# Fitting a nanobody to the helix and loop of an immunity protein

The surface covered by this nanobody consisted of one side of a helix and the loop leading into it. It was largely polar, with acidic and basic side chains scattered around a few leucines and an isoleucine. It belonged to an Immunity protein 40 domain-containing protein from Pseudomonadota.

Target sequence: MTFLPPELALQSISHREIVLPLNAAIEAVDYFASKQIHILGWEGWILAEDGRVGHGSAPQGTTNLEDLSPLDAAELCRQTIPIAAREWSRDHPDSTDRLHFCITILCEPVPKIART

Starting nanobody, a VHH of 119 residues: QVQLQESGGGLVQAGGSLRLSCAASGYSVSNAIMAWYRQAPGKEREFVAAIFRDGRTIYADSVKGRFTISRDNAKNTVYLQMNSLKPEDTAVYYCAAYISSPGDDGSYWGQGTQVTVSS

The predicted pose of the binder on its target:
């Protein structure tokens, strides 16, 4: 996880993707906003009790945010992720599955575009 | 039961204007994040604009300065004023509500309204 502080990166259930539980996902969104890293979207991932990972009942999230500023994209994600988490929990009250949030960012080698 | 109904779409020549409406029932638009998305044939749905509960607005760069999202709480309706329309604005436009309230948490979507911009 090359773009996250170690304490957030360690919470990801994927080595290749940024896939975080709710509280860590919100911290990551705020971190990316503070660094003006452009969030392109999020989608839900399910971690089953047996360790399998999939998208099954997970929320689809919000995607294709490349046409927003980095701060506006982050604000939309910050506001919509908790809503999706509460909806999923309400709809799956007896599940042992754990909802996670895959956050996609724009990986730029030159950070000159973050002015807002 | 939260329901959203879009209206106001149609055929318009480039440079023209349309105002889309999203009438909500079952929940107050003042207590939701209200958004517009659009989907052109063969493309993924894309973000257009949102208005947050505190009234702050955000826009996709492709529509800034041309489109305005607004809210009329008395009519429980959200609008998208679309000016200086271009053929690339042709799409089905969807209203969405993101609700953070016990029992109603979630995302809610209308069925969409077609906007066609001819050159």
């Amino acid at each position: 996880m090359t773009f996250l502080p170690p304490e957030l990166a360690l919470q990801s259930i994927s080595h290749r993707e940024i896939v975080l539980p709710l509280n860590a996902a919100i911290e990551a969104v705020d971190y990316f906003a503070s660094k003006q890293i452009h969030i392109l979207g999020w989608e839900g991932w399910i971690l089953a009790e047996d360790g399998r990972v999939g998208h099954g009942s997970a929320p689809q999230g919000t995607t294709n945010l490349e046409d927003l500023s980095p701060l506006d994209a982050a604000e939309l994600c910050r506001q919509t992720i908790p809503i999706a988490a509460r909806e999923w929990s309400r709809d799956h009250p007896d599940s042992t599955d754990r909802l996670h949030f895959c956050i996609t960012i724009l990986c730029e080698p030159v950070p000159k575009i973050a002015r807002t | 039961q939260v329901q959203l109904q879009e209206s106001g779409g149609g055929l318009v020549q480039a440079g023209g204007s349309l105002r889309l409406s999203c009438a909500a029932s079952g929940y107050s638009v003042s207590n939701a994040i209200m958004a517009w998305y659009r989907q052109a044939p063969g493309k993924e749905r894309e973000f257009v604009a949102a208005i947050f509960r505190d009234g702050r607005t955000i826009y996709a760069d492709s529509v800034k300065g041309r489109f305005t999202i607004s809210r009329d709480n008395a009519k429980n309706t959200v609008y998208l004023q679309m000016n200086s329309l271009k053929p690339e604005d042709t799409a089905v436009y969807y209203c969405a509500a993101y609700i953070s309230s016990p029992g109603d948490d979630g995302s809610y979507w209308g069925q969409g309204t077609q906007v066609t911009v001819s050159s």

Residues are numbered sequentially along each chain, with no antibody numbering scheme. Every structure and binding effect described here was predicted by computer, and none was measured.

In the starting model, the nanobody's framework lay along the target loop from T62 to L68. CDR1 and CDR2 met the helix between D72 and Q79, and CDR3 followed it onward to R90. Each variant made a single change to the parent sequence, meaning the best design at that point.

## The CDRs along the helix

The first change, I58Q, put a polar amide in place of a CDR2 isoleucine that rested against the target's D72. Following this change, predicted binding to the target was reduced. The variant could not be placed on the target with confidence, so its contacts were unknown. One possibility is that flexible glutamine was a poor substitute for the shape and nonpolar surface of isoleucine.

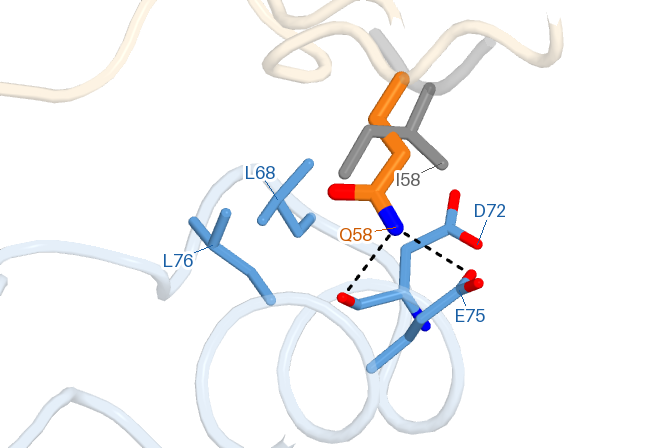
I58Q, with the old side chain in gray, the new one in orange, and target residues L68, D72, E75 and L76 in blue. Each close-up shows one of several predicted models, with close polar atoms joined by dashes; the discussion ignores those that don't recur across predictions.

In CDR1, I33S swapped an isoleucine that lay against the target's Q79 for a small serine. The modeling suggested that this loosened binding relative to the parent sequence. No reliable complex emerged, but serine would plausibly cover less of Q79, whose methylene groups offer a packing surface despite its polar tip.

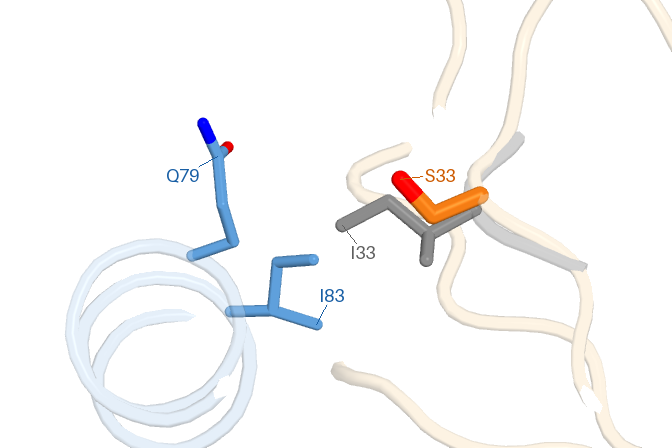
I33S, overlaid on the parent's pose, with target residues Q79 and I83.

G106N added a side chain to a CDR3 glycine that only grazed the target's I83 and E87. Predicted affinity fell below that of the parent sequence, and the binding geometry was uncertain. Glycine fits tight spaces and unusual backbone angles, and the loop may have relied on either property.

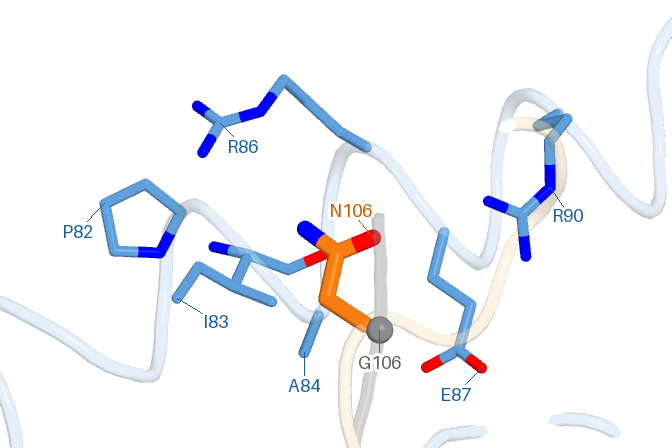
G106N, superimposed on the parent's pose, near target residues including I83, R86 and E87.

R56Y replaced a CDR2 arginine that formed a salt bridge with the target's D72. This variant was expected to bind less tightly than the parent sequence. Its placement was too doubtful to show new contacts, though a neutral tyrosine would presumably give up the attraction to this acidic part of the helix.

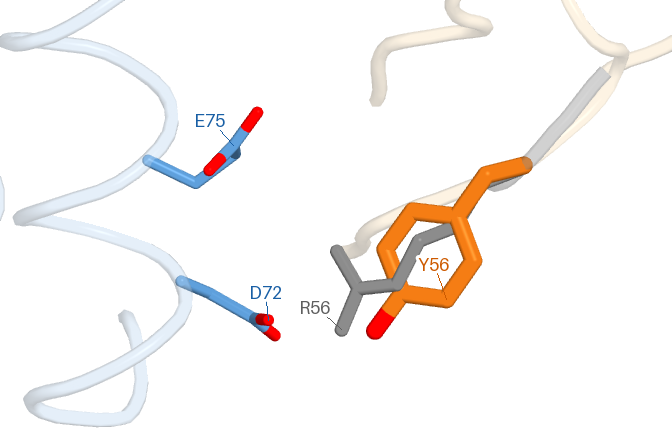
R56Y, laid onto the parent's pose, with target residues D72 and E75.

Y59P put proline in place of a CDR2 tyrosine that made only glancing contact with the target's D67 and L68. With this change, computed binding was reduced, and no dependable pose was found. Proline restricts the backbone and lacks an amide hydrogen, so it may have distorted the strand carrying the neighboring contact residues.

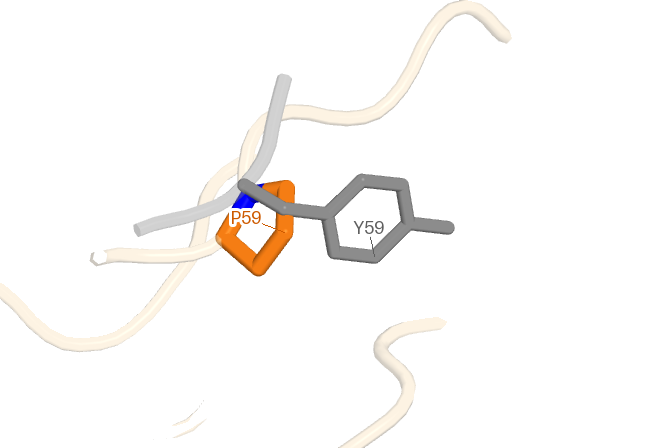
Y59P, with no target residue near enough to be drawn.

G106P returned to the CDR3 glycine at the edge of the target's I83 and E87, exchanging the most flexible residue for the most constrained. The calculations pointed to looser binding than for the parent sequence. They settled on no trustworthy complex, but the ring may have been incompatible with the loop's shape or the room available.

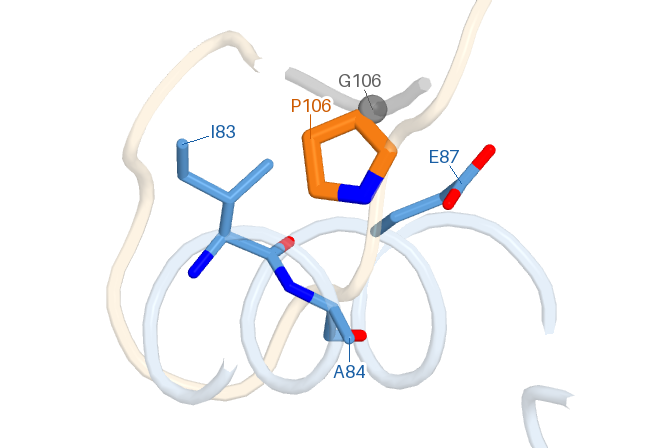
G106P, overlaid on the parent's pose, with target residues I83, A84 and E87.

G106S gave the same lightly contacting glycine a small hydroxyl side chain. Predicted affinity was diminished against the parent sequence, again without a clear binding mode. Since asparagine, proline and serine had all fared worse, the simplest inference was that this position favored having no side chain.

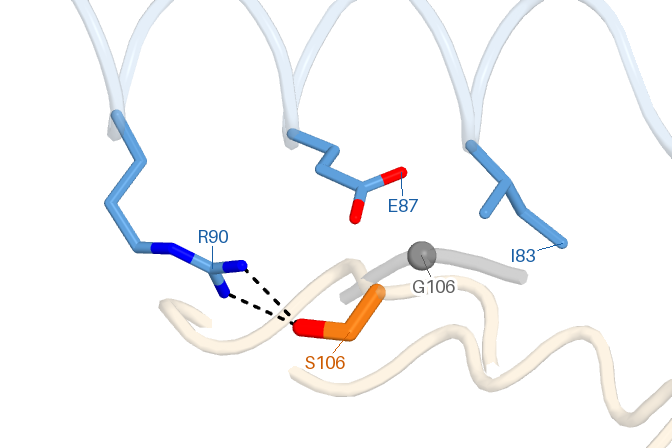
G106S beside target residues I83, E87 and R90.

I33D placed a negative charge where the CDR1 isoleucine leaned on the target's Q79. The variant was predicted to bind less tightly than the parent sequence, and its position on the target remained unresolved. Together with the serine result, this suggested that nonpolar bulk served better here than a short polar group, even opposite a glutamine.

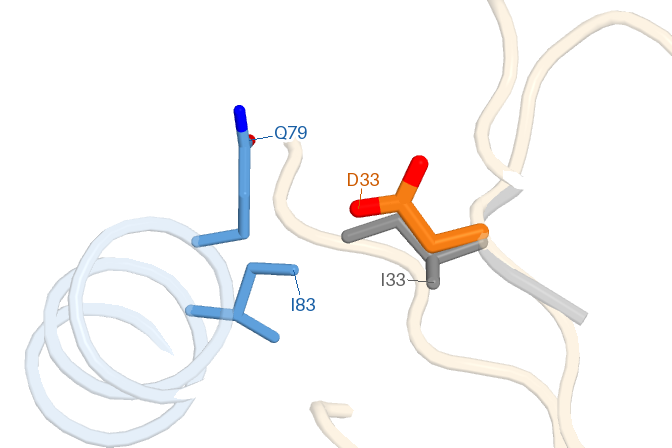
I33D, superimposed on the parent's pose, with target residues Q79 and I83.

G103E introduced glutamate at a CDR3 glycine that just brushed the target's R90. Following the change, modeled binding was reduced. An acid near an arginine can form a salt bridge, but there was no reliable structure to support one. The loss of glycine's backbone freedom may have outweighed any attraction.

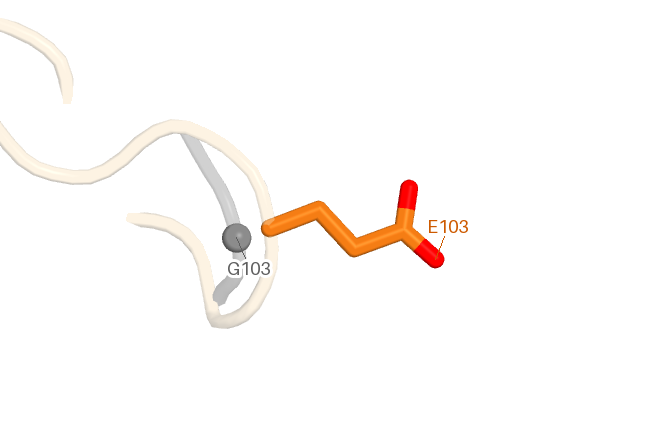
G103E, with no target residue within drawing distance.

F52S removed the CDR2 aromatic ring that lay across the target's E75 and Q79. The modeling indicated a looser hold than that of the parent sequence. The complex was too uncertain to inspect, although serine probably could not span the helix surface that phenylalanine had covered.

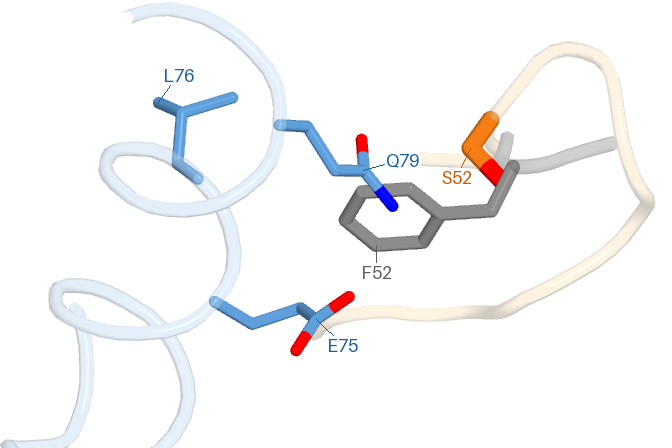
F52S with target residues E75, L76 and Q79.

S107T added a methyl group to a CDR3 serine that scarcely reached the target's E87. Predicted affinity stayed about level, and the parent sequence was kept. In the model, T107 made a hydrogen bond to E87 involving the backbone, while the nanobody's Y37 lost its hydrogen bond to the target's T62. The gain and loss may have roughly canceled.

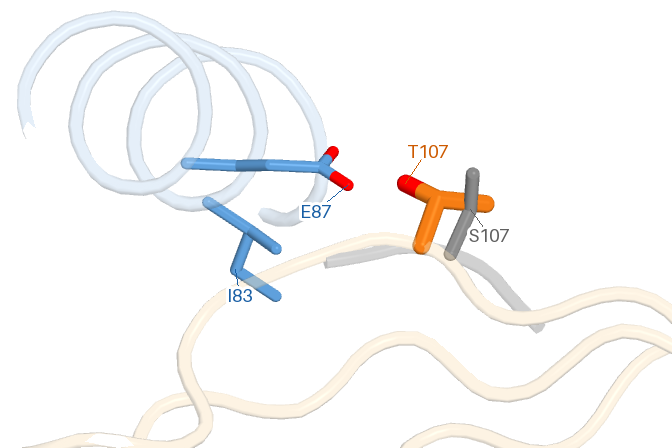
S107T with target residues I83 and E87.

I58V trimmed one carbon from the CDR2 isoleucine that sat against the target's D72. The variant was expected to bind less tightly than the parent sequence, and it could not be positioned reliably. Valine is also branched and nonpolar, so isoleucine's reach seemed to matter as well as its chemistry.

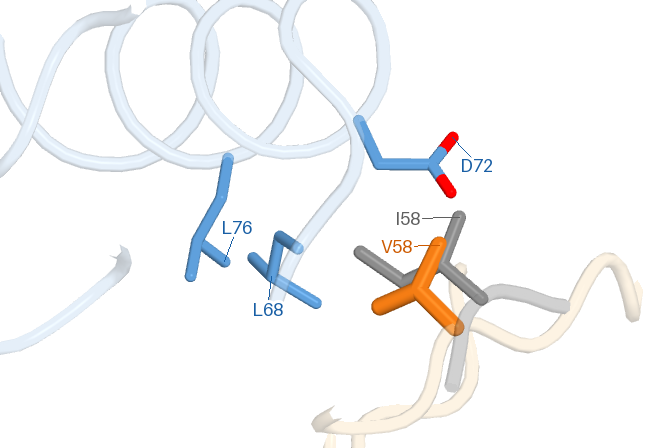
I58V with target residues L68, D72 and L76.

## CDR3 between the target's loop and helix

S107R put a long, positively charged side chain on the CDR3 position that skimmed the target's E87. Following this change, predicted binding was enhanced, and the variant became the parent sequence.

Although E87 might look like the natural partner, R107 was modeled with a hydrogen bond to the backbone of the target's G61. Elsewhere, the nanobody's Y37 lost its hydrogen bond to T62, and its R56 lost the salt bridge with D72. Arginine's length probably provided an anchor on the target loop that serine and threonine could not reach, though the contacts alone did not explain why this outweighed the losses.

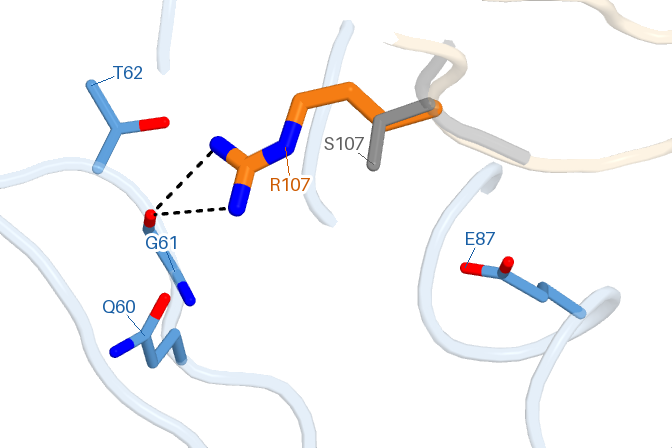
S107R with target residues Q60, G61, T62 and E87.

S100D, made with R107 in place, changed a CDR3 serine that touched the target's I83 and hydrogen-bonded to R86. The modeled complex suggested tighter binding than for the parent sequence, and the change was carried forward.

D100 stayed against I83 and now formed a salt bridge with R86, while the nanobody's Y37 gained a packing contact with the target's T62. Aspartate likely suited the site because it supplied a complementary charge while remaining short enough to preserve the fit.

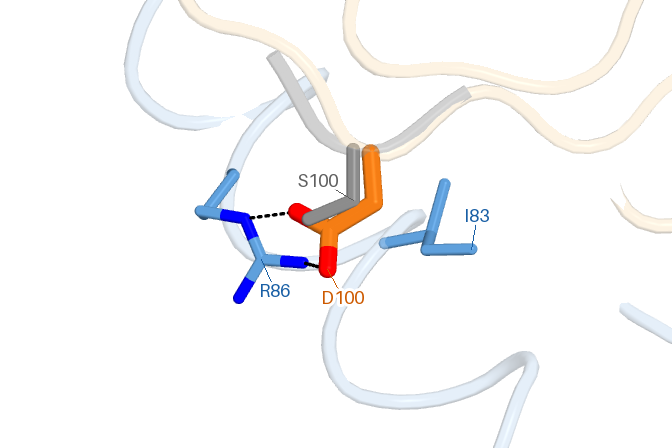
S100D with target residues I83 and R86.

## The two ends of the helical patch

G103E was tried again in the parent sequence carrying R107 and D100, where the CDR3 glycine now made a backbone hydrogen bond to the target's R90. Computed affinity dropped, and the change was not kept. E103 lost that bond and hardly met R90 at all. Glycine apparently allowed a close backbone approach that was worth more than an opposite charge nearby.

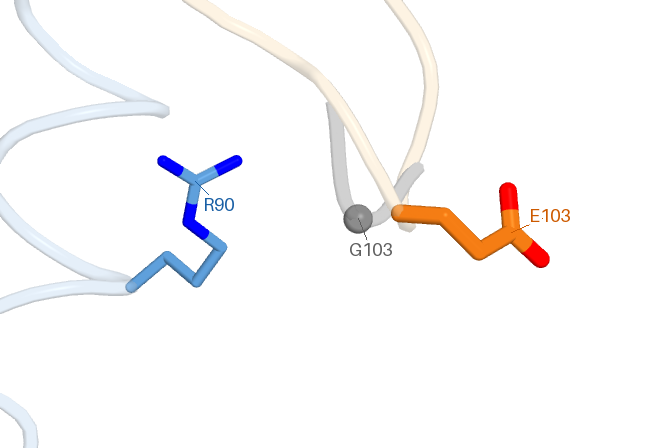
G103E with target residue R90.

R56G removed the side chain of the CDR2 arginine, which by this stage lay against the target's E75 and formed a salt bridge with it. The variant was predicted to bind far less tightly than the parent sequence, and no credible arrangement of the pair emerged. As with tyrosine, losing the positive charge beside the target's D72 and E75 was a likely cause. Glycine would also have sacrificed the packing.

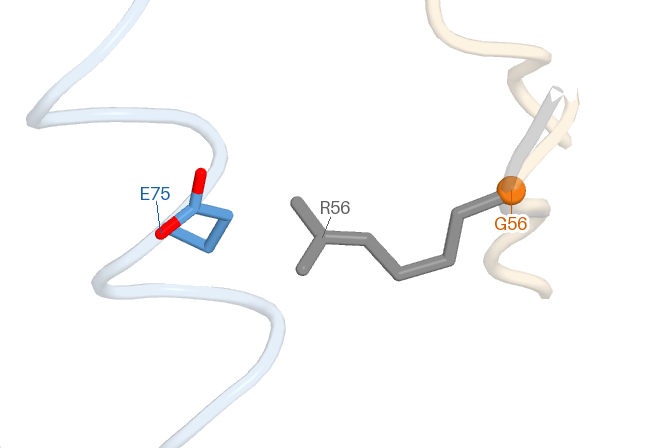
R56G, laid onto the parent's pose, with target residue E75.

D105V substituted nonpolar valine for a CDR3 aspartate that pressed against the target's R86, formed a salt bridge with it, and made a backbone hydrogen bond to R90. After this change, predicted binding was enhanced, and the variant became the parent sequence.

V105 kept the backbone bond and nestled against the target's I83, R86, E87 and R90. The carbon stems of those charged residues, together with I83, plausibly formed a better seat for valine than for a carboxylate, which is costly to remove from water. The nanobody's D100 also paired with R86, which may have made the old salt bridge dispensable.

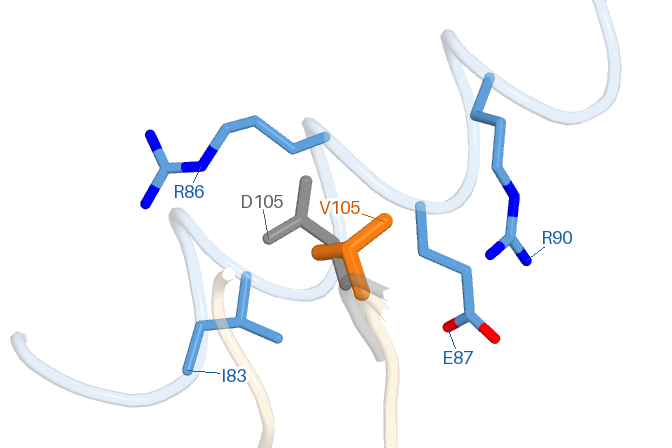
D105V with target residues I83, R86, E87 and R90.

F52Y added a hydroxyl to the CDR2 ring resting on the target's E75 and Q79. The modeled complex suggested much looser binding than for the parent sequence. Y52 still lay against the same residues, so the contacts did not explain the drop. The hydroxyl may have been crowded, or partly buried without a partner.

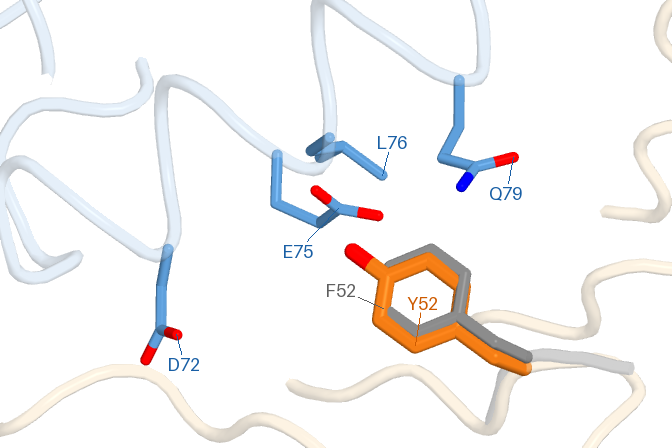
F52Y with target residues D72, E75, L76 and Q79.

I58T replaced the CDR2 isoleucine against the target's D72 with a smaller, polar, branched residue. Predicted affinity fell far below that of the parent sequence, even though T58 kept contact with D72 and added a hydrogen bond to it. Read alongside glutamine and valine, this suggested that isoleucine's full nonpolar shape mattered more than a hydrogen bond that water could also supply.

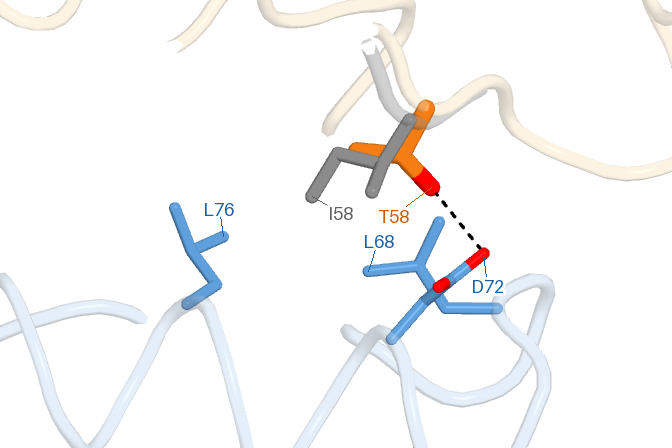
I58T with target residues L68, D72 and L76.

## The whole interface

The best design carried S107R, S100D and D105V, all in CDR3. It was predicted to bind far better than the starting nanobody, and its interface was modeled with confidence.

Final sequence: QVQLQESGGGLVQAGGSLRLSCAASGYSVSNAIMAWYRQAPGKEREFVAAIFRDGRTIYADSVKGRFTISRDNAKNTVYLQMNSLKPEDTAVYYCAAYIDSPGDVGRYWGQGTQVTVSS

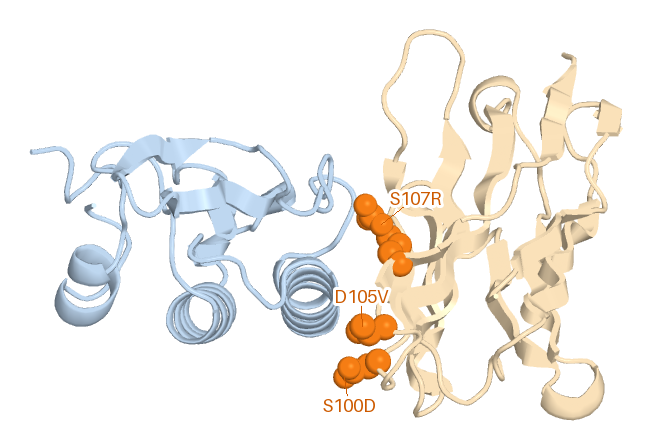
The final complex, with the target in pale blue, the nanobody in pale orange, and the side chains that differ from the start as orange spheres.

In CDR3, the predictions favored a short acid at 100 to pair with the target's R86, a compact nonpolar residue at 105 against the helix from I83 to R90, and arginine at 107 to reach the backbone of G61. They also favored keeping glycine at 103 and 106.

Across the other CDRs, the preferred residues were isoleucine at 33 against the target's Q79, phenylalanine at 52 over E75 and Q79, arginine at 56 near D72 and E75, and isoleucine at 58 against D72. The final model also placed the nanobody's F47 on L68 and L76, its E44 at N64, its Y98 on T80, and its residues 60 to 62 around D67, although no variant tested those positions.

The predictions argued against shrinking or adding polarity to the nanobody's packing residues at 33, 52 and 58, removing the charge at 56, or putting proline at 59. Polar as this target surface was, they favored a binder that covered it with closely fitting nonpolar side chains and a few well-placed charges.